Nanobody variants against the terminase small subunit

The target is the terminase small subunit, with this sequence: MASKQTKAIILMVTTEKSQKEIAKEIGIDETTISRWKKQEDFNKAKKDYEREYLSSLSAKALRTLAELLDSNTDYVRLAAAKDILDRTGYKPTESIEMIRPVEETAESLAQLIEKQKAVQYAGQDG

The starting nanobody, numbered sequentially rather than by an antibody scheme, is: QVQLQESGGGLVQPGGSLRLSCAASGRTSSFYQDGWFRQAPGKGREFVASIDFLGFAKDYTDSVKGRFTISRDNAKNTMYLQMNNLKPEDTATYYCARRDEVSFDYDPRNFDHWGQGTQVTVSS

Structure prediction before any mutation:
Amino acid sequence: MASKQTKAIILMVTTEKSQKEIAKEIGIDETTISRWKKQEDFNKAKKDYEREYLSSLSAKALRTLAELLDSNTDYVRLAAAKDILDRTGYKPTESIEMIRPVEETAESLAQLIEKQKAVQYAGQDG
Amino acid sequence: QVQLQESGGGLVQPGGSLRLSCAASGRTSSFYQDGWFRQAPGKGREFVASIDFLGFAKDYTDSVKGRFTISRDNAKNTMYLQMNNLKPEDTATYYCARRDEVSFDYDPRNFDHWGQGTQVTVSS
């Protein structure tokens, strides 16, 4: 069963609700949330949840980029391909002495996708 | 739109167990709250249990605490309700539902998507 601190953190990270709206929803005084925001343990828990939430969005973002590689629009395909290559650190003008930089990059993306599926996968956009 | 489908209902004796499943398919929002509700004949839909989309927050109505366990398997897009020590008052049609935002307000009128329901009957 989730604590009221955990619920407040989740609502702060996943919604645009005001502090007053959050307090009303979880049945506490707004000043309780103000006090929690000053506590190191609360702020650490919030950052930890933000990291988990961002990780779940990264998996969806990666699937979206992969889907855009199959777009019917050349500009969209090019933009998606460039975004992926930029994030993987490819430098087309340098020689790569390690035989597997492309394979490592592809394997790293595959590993990230598998980790997201194992931890938090909400399903795919249709 | 997301489609929700329940399974696992049935007839069971008092003290027995059932596991309900709710499979989700189709397009899903980035944030959501899932829940189980139940409706006995002549009554409104009653909140039973909820789970957020990451599985960090689980809630239960008081009458099922310690007996029912909500869980999810996001790899299968499925949530579950394990119902143990079933009592005659648990007899109802059970619905899974999804709200297209995270919320801890479990008014059924605020849930956007509903399954068709599965019957659970506890009879001695």

Nothing here is measured experimentally; all structures and effects on binding are computational predictions.

The first mutant, A57Y in the binder's CDR2, is computed to be unfavorable. In the parent, A57 only grazes target A2 and I10. With tyrosine there, the model gives no reliable placement, so there are no new contacts to interpret. The site may lack room for a large ring, but that is a guess. The starting design remains the parent.

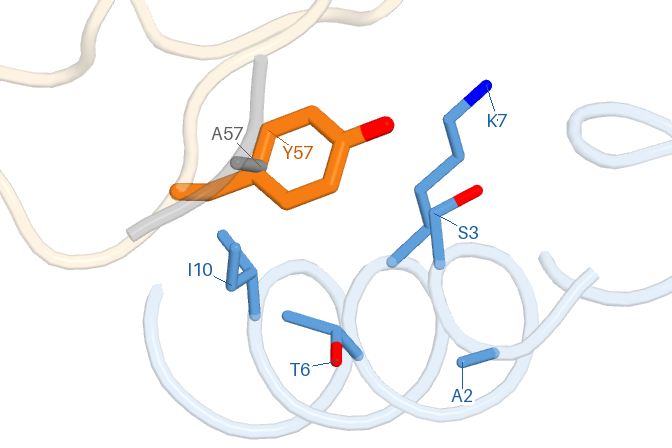
A57Y near target A2, K7 and I10, with the old side chain in gray, the new one in orange and target residues in blue. Throughout, dashed lines are the polar contacts of just the one model drawn; the text goes by what most predictions agree on, which may be fewer bonds.

Next door in CDR2, F56V is predicted to be beneficial. The phenylalanine lies against target Y49 and E52, whereas the valine keeps Y49 and exchanges E52 for I10. A compact, branched side chain thus finds a purely aliphatic partner in place of an acidic one, which probably suits it better than the old arrangement suited the ring. This mutant becomes the parent.

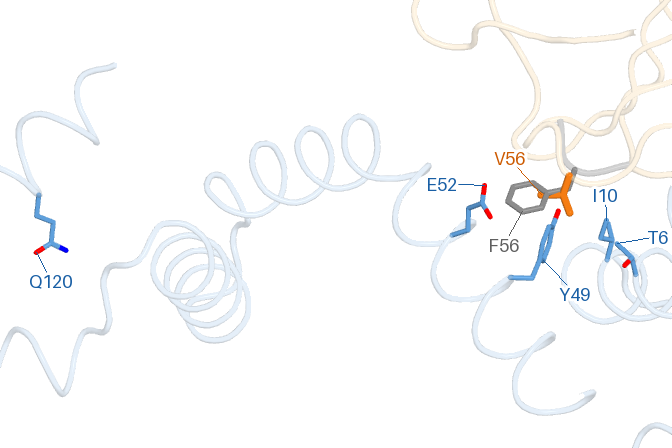
F56V with target I10, Y49 and E52.

F104M, in CDR3, is strongly disfavored by the calculation. Methionine reaches the same target residues as phenylalanine, K7, I10 and L11, and the backbone hydrogen bond to target E25 survives. The differences show up elsewhere. Binder V56 shifts from target I10 back to E52, V102 leaves target T14, and K58 loses its backbone hydrogen bond to target A2. New contacts from binder L54 to target S56 and from binder D59 to the A2 backbone do not compensate. My reading is that the broad, rigid ring seats CDR3 against the helix in a way that a flexible chain cannot. F104 stays.

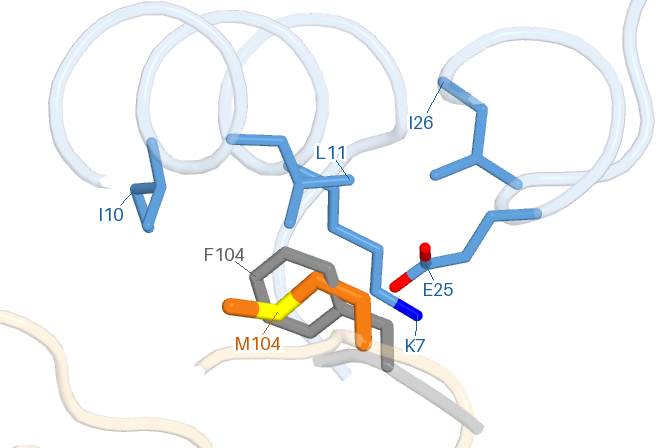
F104M with target K7, I10, L11 and E25.

The CDR2 mutant K58L is expected to be a much weaker binder than the parent. Position 58 pairs with target A2 through a hydrogen bond between the two backbones, and leucine makes it just as lysine does, so the local contacts do not explain the result. Farther away, binder V102 loses target T14 and F104 loses I10. The change may disturb how the whole nanobody sits, and it is not kept.

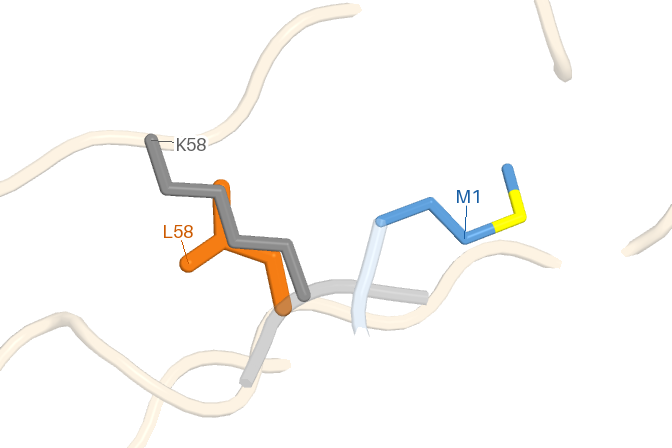
K58L beside target M1.

Lengthening the neighboring acid with D59E is predicted to be deleterious. Aspartate forms a salt bridge with target K7; glutamate keeps it and adds a hydrogen bond to the backbone of target A2. That looks like a gain, but CDR3 again gives up the contacts of V102 with T14 and of F104 with I10. Perhaps accommodating the extra methylene moves the binder enough to cost more in packing than the new bond returns. The parent keeps D59.

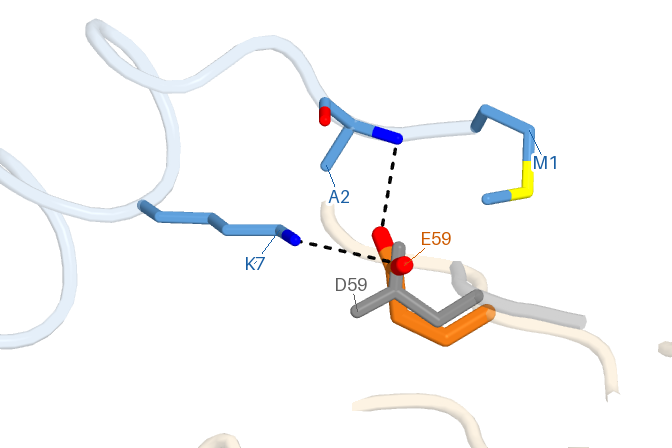
D59E with target M1, A2 and K7.

The same substitution at another CDR2 position, D52E, is computed to be favorable. Binder D52 hydrogen-bonds to target Y49. The glutamate preserves that bond and also rests against target I10. Here the added methylene seems useful, giving the side chain some nonpolar surface to offer the isoleucine while the carboxylate still reaches the tyrosine. The parent now carries D52E+F56V.

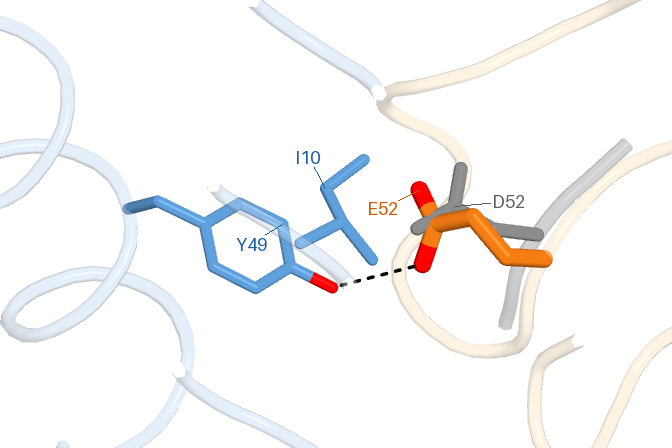
D52E with target I10 and Y49.

L54N, also in CDR2, is predicted to be strongly deleterious. In the parent, the leucine fits against target Y49, E52 and Y53, all on one helix. Asparagine only skims these residues, and the loosening spreads, with binder F53 losing target Y53 and V102 losing T14. A patch flanked by tyrosine rings offers a good deal of nonpolar surface, which a small amide is probably ill suited to cover. Leucine is retained.

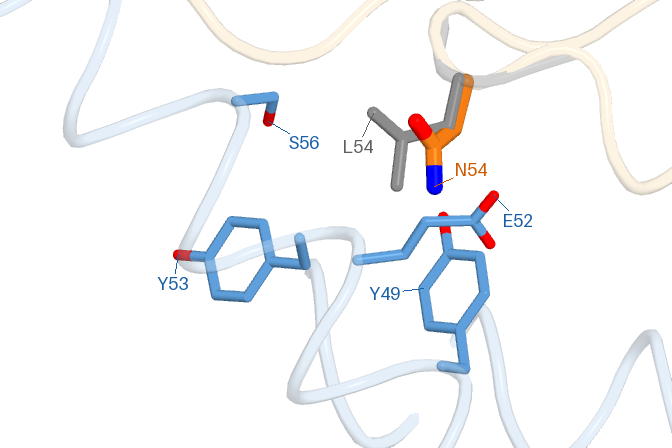
L54N with target Y49, E52, Y53 and S56.

In CDR1, S30T is predicted to be neutral. The serine has no persistent contact with the target, and threonine merely brushes target Y53. An extra methyl group at the rim of the interface apparently buries too little to matter, and the parent is unchanged.

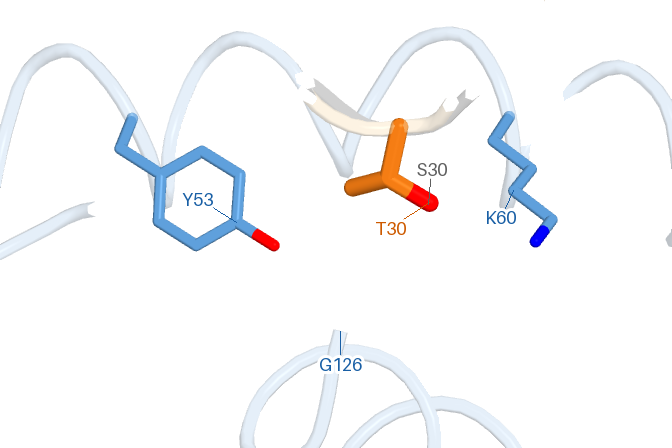
S30T with target Y53 and K60.

The adjacent CDR1 change, F31A, is favored by the calculation. Phenylalanine contacts target T14 and Y53, and alanine still contacts both despite losing the ring. In CDR3, V102 moves from target T14 to I10, and R99 comes close to target K17, a pairing of positive charges that would not be expected to help. The contacts alone do not account for the gain. One plausible explanation is that the ring crowds this spot and the methyl group lets the binder settle more comfortably. F31A joins D52E+F56V in the parent.

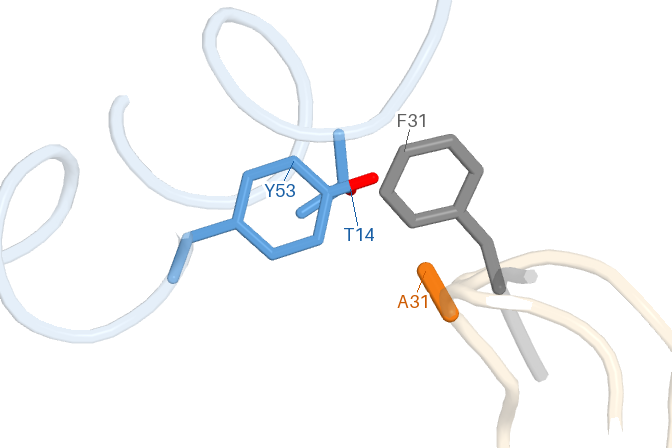
F31A with target T14 and Y53.

Adding a hydroxyl to CDR2 with F53Y is computed to be unfavorable. Binder F53 spans target T14 and Y53. The tyrosine stays against target Y53 but leaves T14 for target S56, to which it makes a hydrogen bond, while binder V102 regains T14. The hydroxyl seems to draw the ring toward a polar partner and away from a better nonpolar fit. As with D59E, an added hydrogen bond is not enough, and the parent keeps F53.

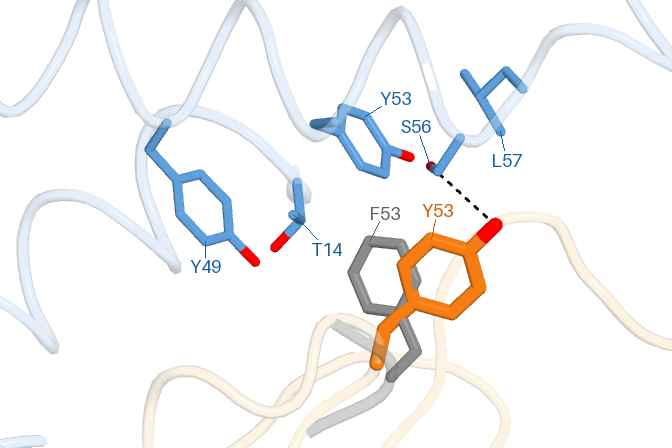
Binder F53Y with target T14, Y53 and S56.

Replacing the binder's acid with its amide, E52Q, is strongly disfavored by the calculation. Glutamine touches target I10 and hydrogen-bonds to Y49 just as glutamate does, and the only contact lost is between binder V102 and target I10. That seems little for so large an effect. The charge itself may matter, since a carboxylate is generally a stronger acceptor for a tyrosine hydroxyl than an amide is. Taken with D52E, this suggests that the site rewards both the length and the charge of glutamate, which stays.

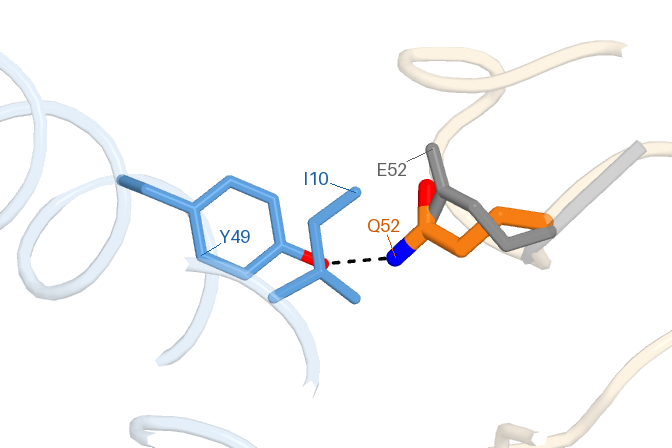
Binder E52Q with target I10 and Y49.

Back at position 54 of CDR2, the L54F mutant is expected to bind far more weakly than the parent. Phenylalanine keeps the leucine's contacts with target Y49 and E52 but loses Y53. Since this residue is amply hydrophobic, nonpolar character cannot be the only requirement here. A flat ring presumably cannot reach both tyrosines the way the branched tip of leucine does. The change is dropped.

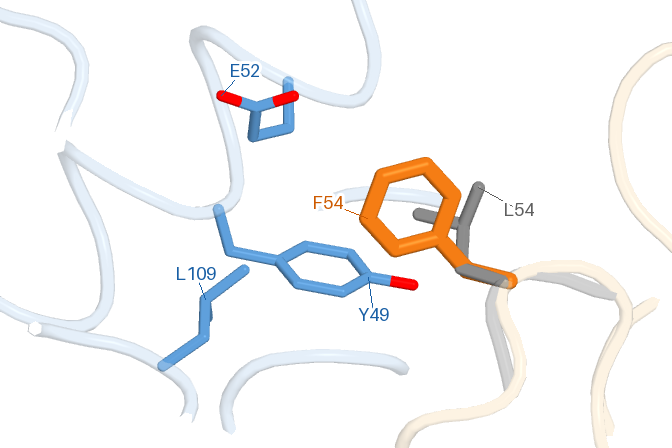
L54F with target Y49 and E52, with the old binder superposed on the new pose.

S30N comes out neutral in the calculation. In the current parent, binder S30 makes glancing contact with target Y53, L57 and K60. Asparagine sits more firmly against L57 and hydrogen-bonds to K60. A bond to a flexible lysine at the edge of an interface competes with water, which may be why these contacts bring no net predicted gain. Serine remains.

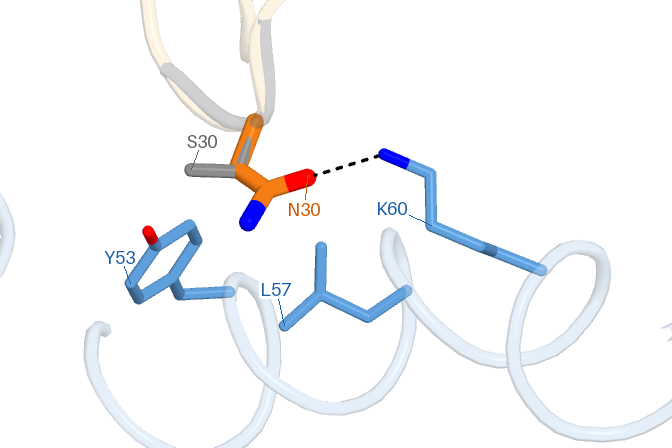
S30N with target Y53, L57 and K60, with the old binder superposed on the new pose.

L54Y is computed to be highly unfavorable. Like phenylalanine, the tyrosine contacts target Y49 and E52 and gives up Y53. Its hydroxyl adds a hydrogen bond to target E52, without rescuing the mutant. Asparagine, phenylalanine and tyrosine all weaken or lose the contact with target Y53, so a close fit to that ring is a likely reason for preferring leucine, which the parent keeps.

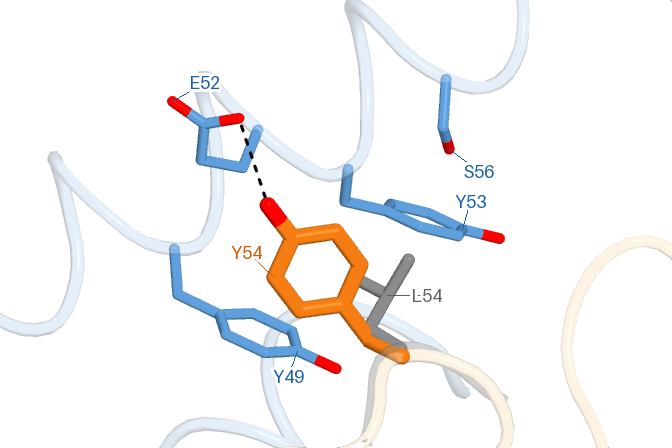
L54Y with target Y49, E52, Y53 and S56.

Putting a positive charge in CDR1 with S30K is predicted to make no appreciable difference. The lysine lies along target L57, in place of the serine's light touches on Y53, L57 and K60. Binder A31 loses target Y53, while R99 moves away from target K17, so small losses and gains may cancel. With threonine, asparagine and lysine all tolerated, position 30 looks peripheral. The parent is unchanged.

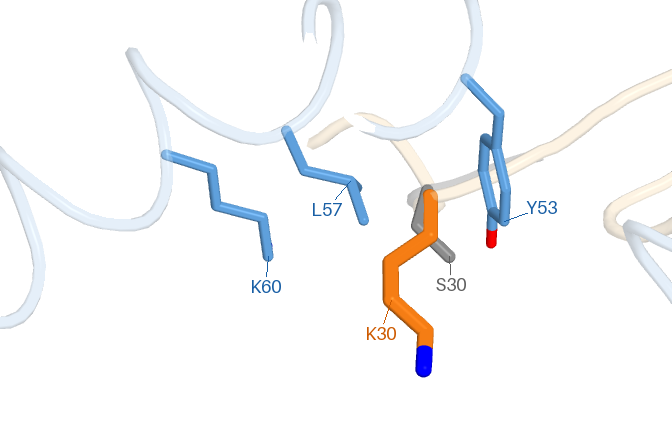
S30K with target Y53, L57 and K60.

The CDR3 mutant S103P is expected to be a weaker binder. Serine hydrogen-bonds to target E25, whereas proline, which has neither a hydroxyl nor a backbone NH to donate, only grazes it. Binder A31 also loses target Y53, and V56 loses I10. A new contact between binder E52 and target Y49 and the separation of R99 from target K17 do not make up for this. The missing hydrogen bond is the simplest explanation, though proline may also reshape the loop. S103 is kept.

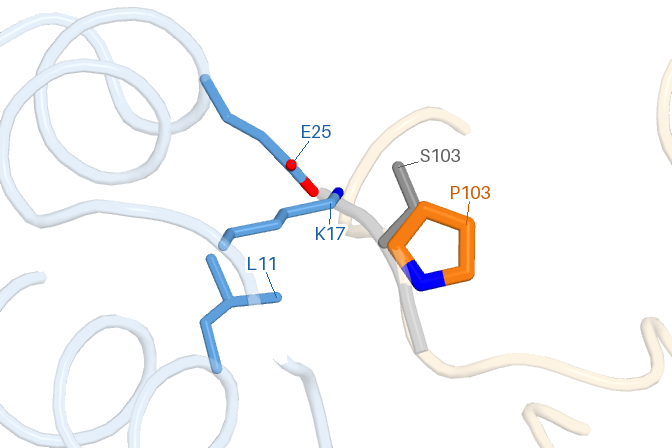
S103P with target L11, K17 and E25.

The best design of the run is therefore F31A+D52E+F56V. It is computed to be much more favorable than the starting nanobody, and its interface is modelled with confidence. Its sequence is: QVQLQESGGGLVQPGGSLRLSCAASGRTSSAYQDGWFRQAPGKGREFVASIEFLGVAKDYTDSVKGRFTISRDNAKNTMYLQMNNLKPEDTATYYCARRDEVSFDYDPRNFDHWGQGTQVTVSS

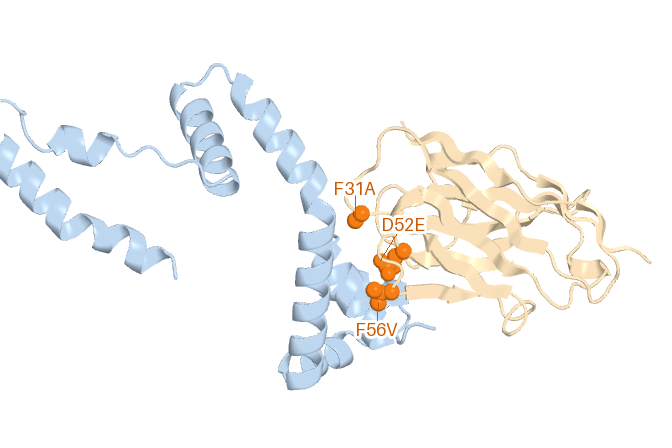
The whole final complex, with the target in pale blue, the binder in pale orange and the side chains that differ from the start as orange spheres.

For this target, the predictions favor closely fitted nonpolar side chains over two helical patches, one at K7, I10, L11 and T14 and the other at Y49, E52 and Y53. On the binder, that means an aromatic F104 against the first, a branched L54 against the second, and F53 reaching between them. Small residues are preferred over phenylalanine at 31 and 56, where alanine and valine maintain contact with less bulk. The favored polar groups are glutamate at binder position 52 for target Y49, the shorter aspartate at 59 for target K7, and serine at 103, which together with the backbone of 104 engages target E25. Position 30 accepts each of the polar residues tried.

The calculations argue against rings or a small amide at binder position 54, methionine at 104, glutamine at 52, proline at 103, tyrosine at 57 and, for less clear reasons, leucine at 58. They also disfavor gaining a hydrogen bond at the expense of existing packing, as happens with tyrosine at 53 or 54 and glutamate at 59.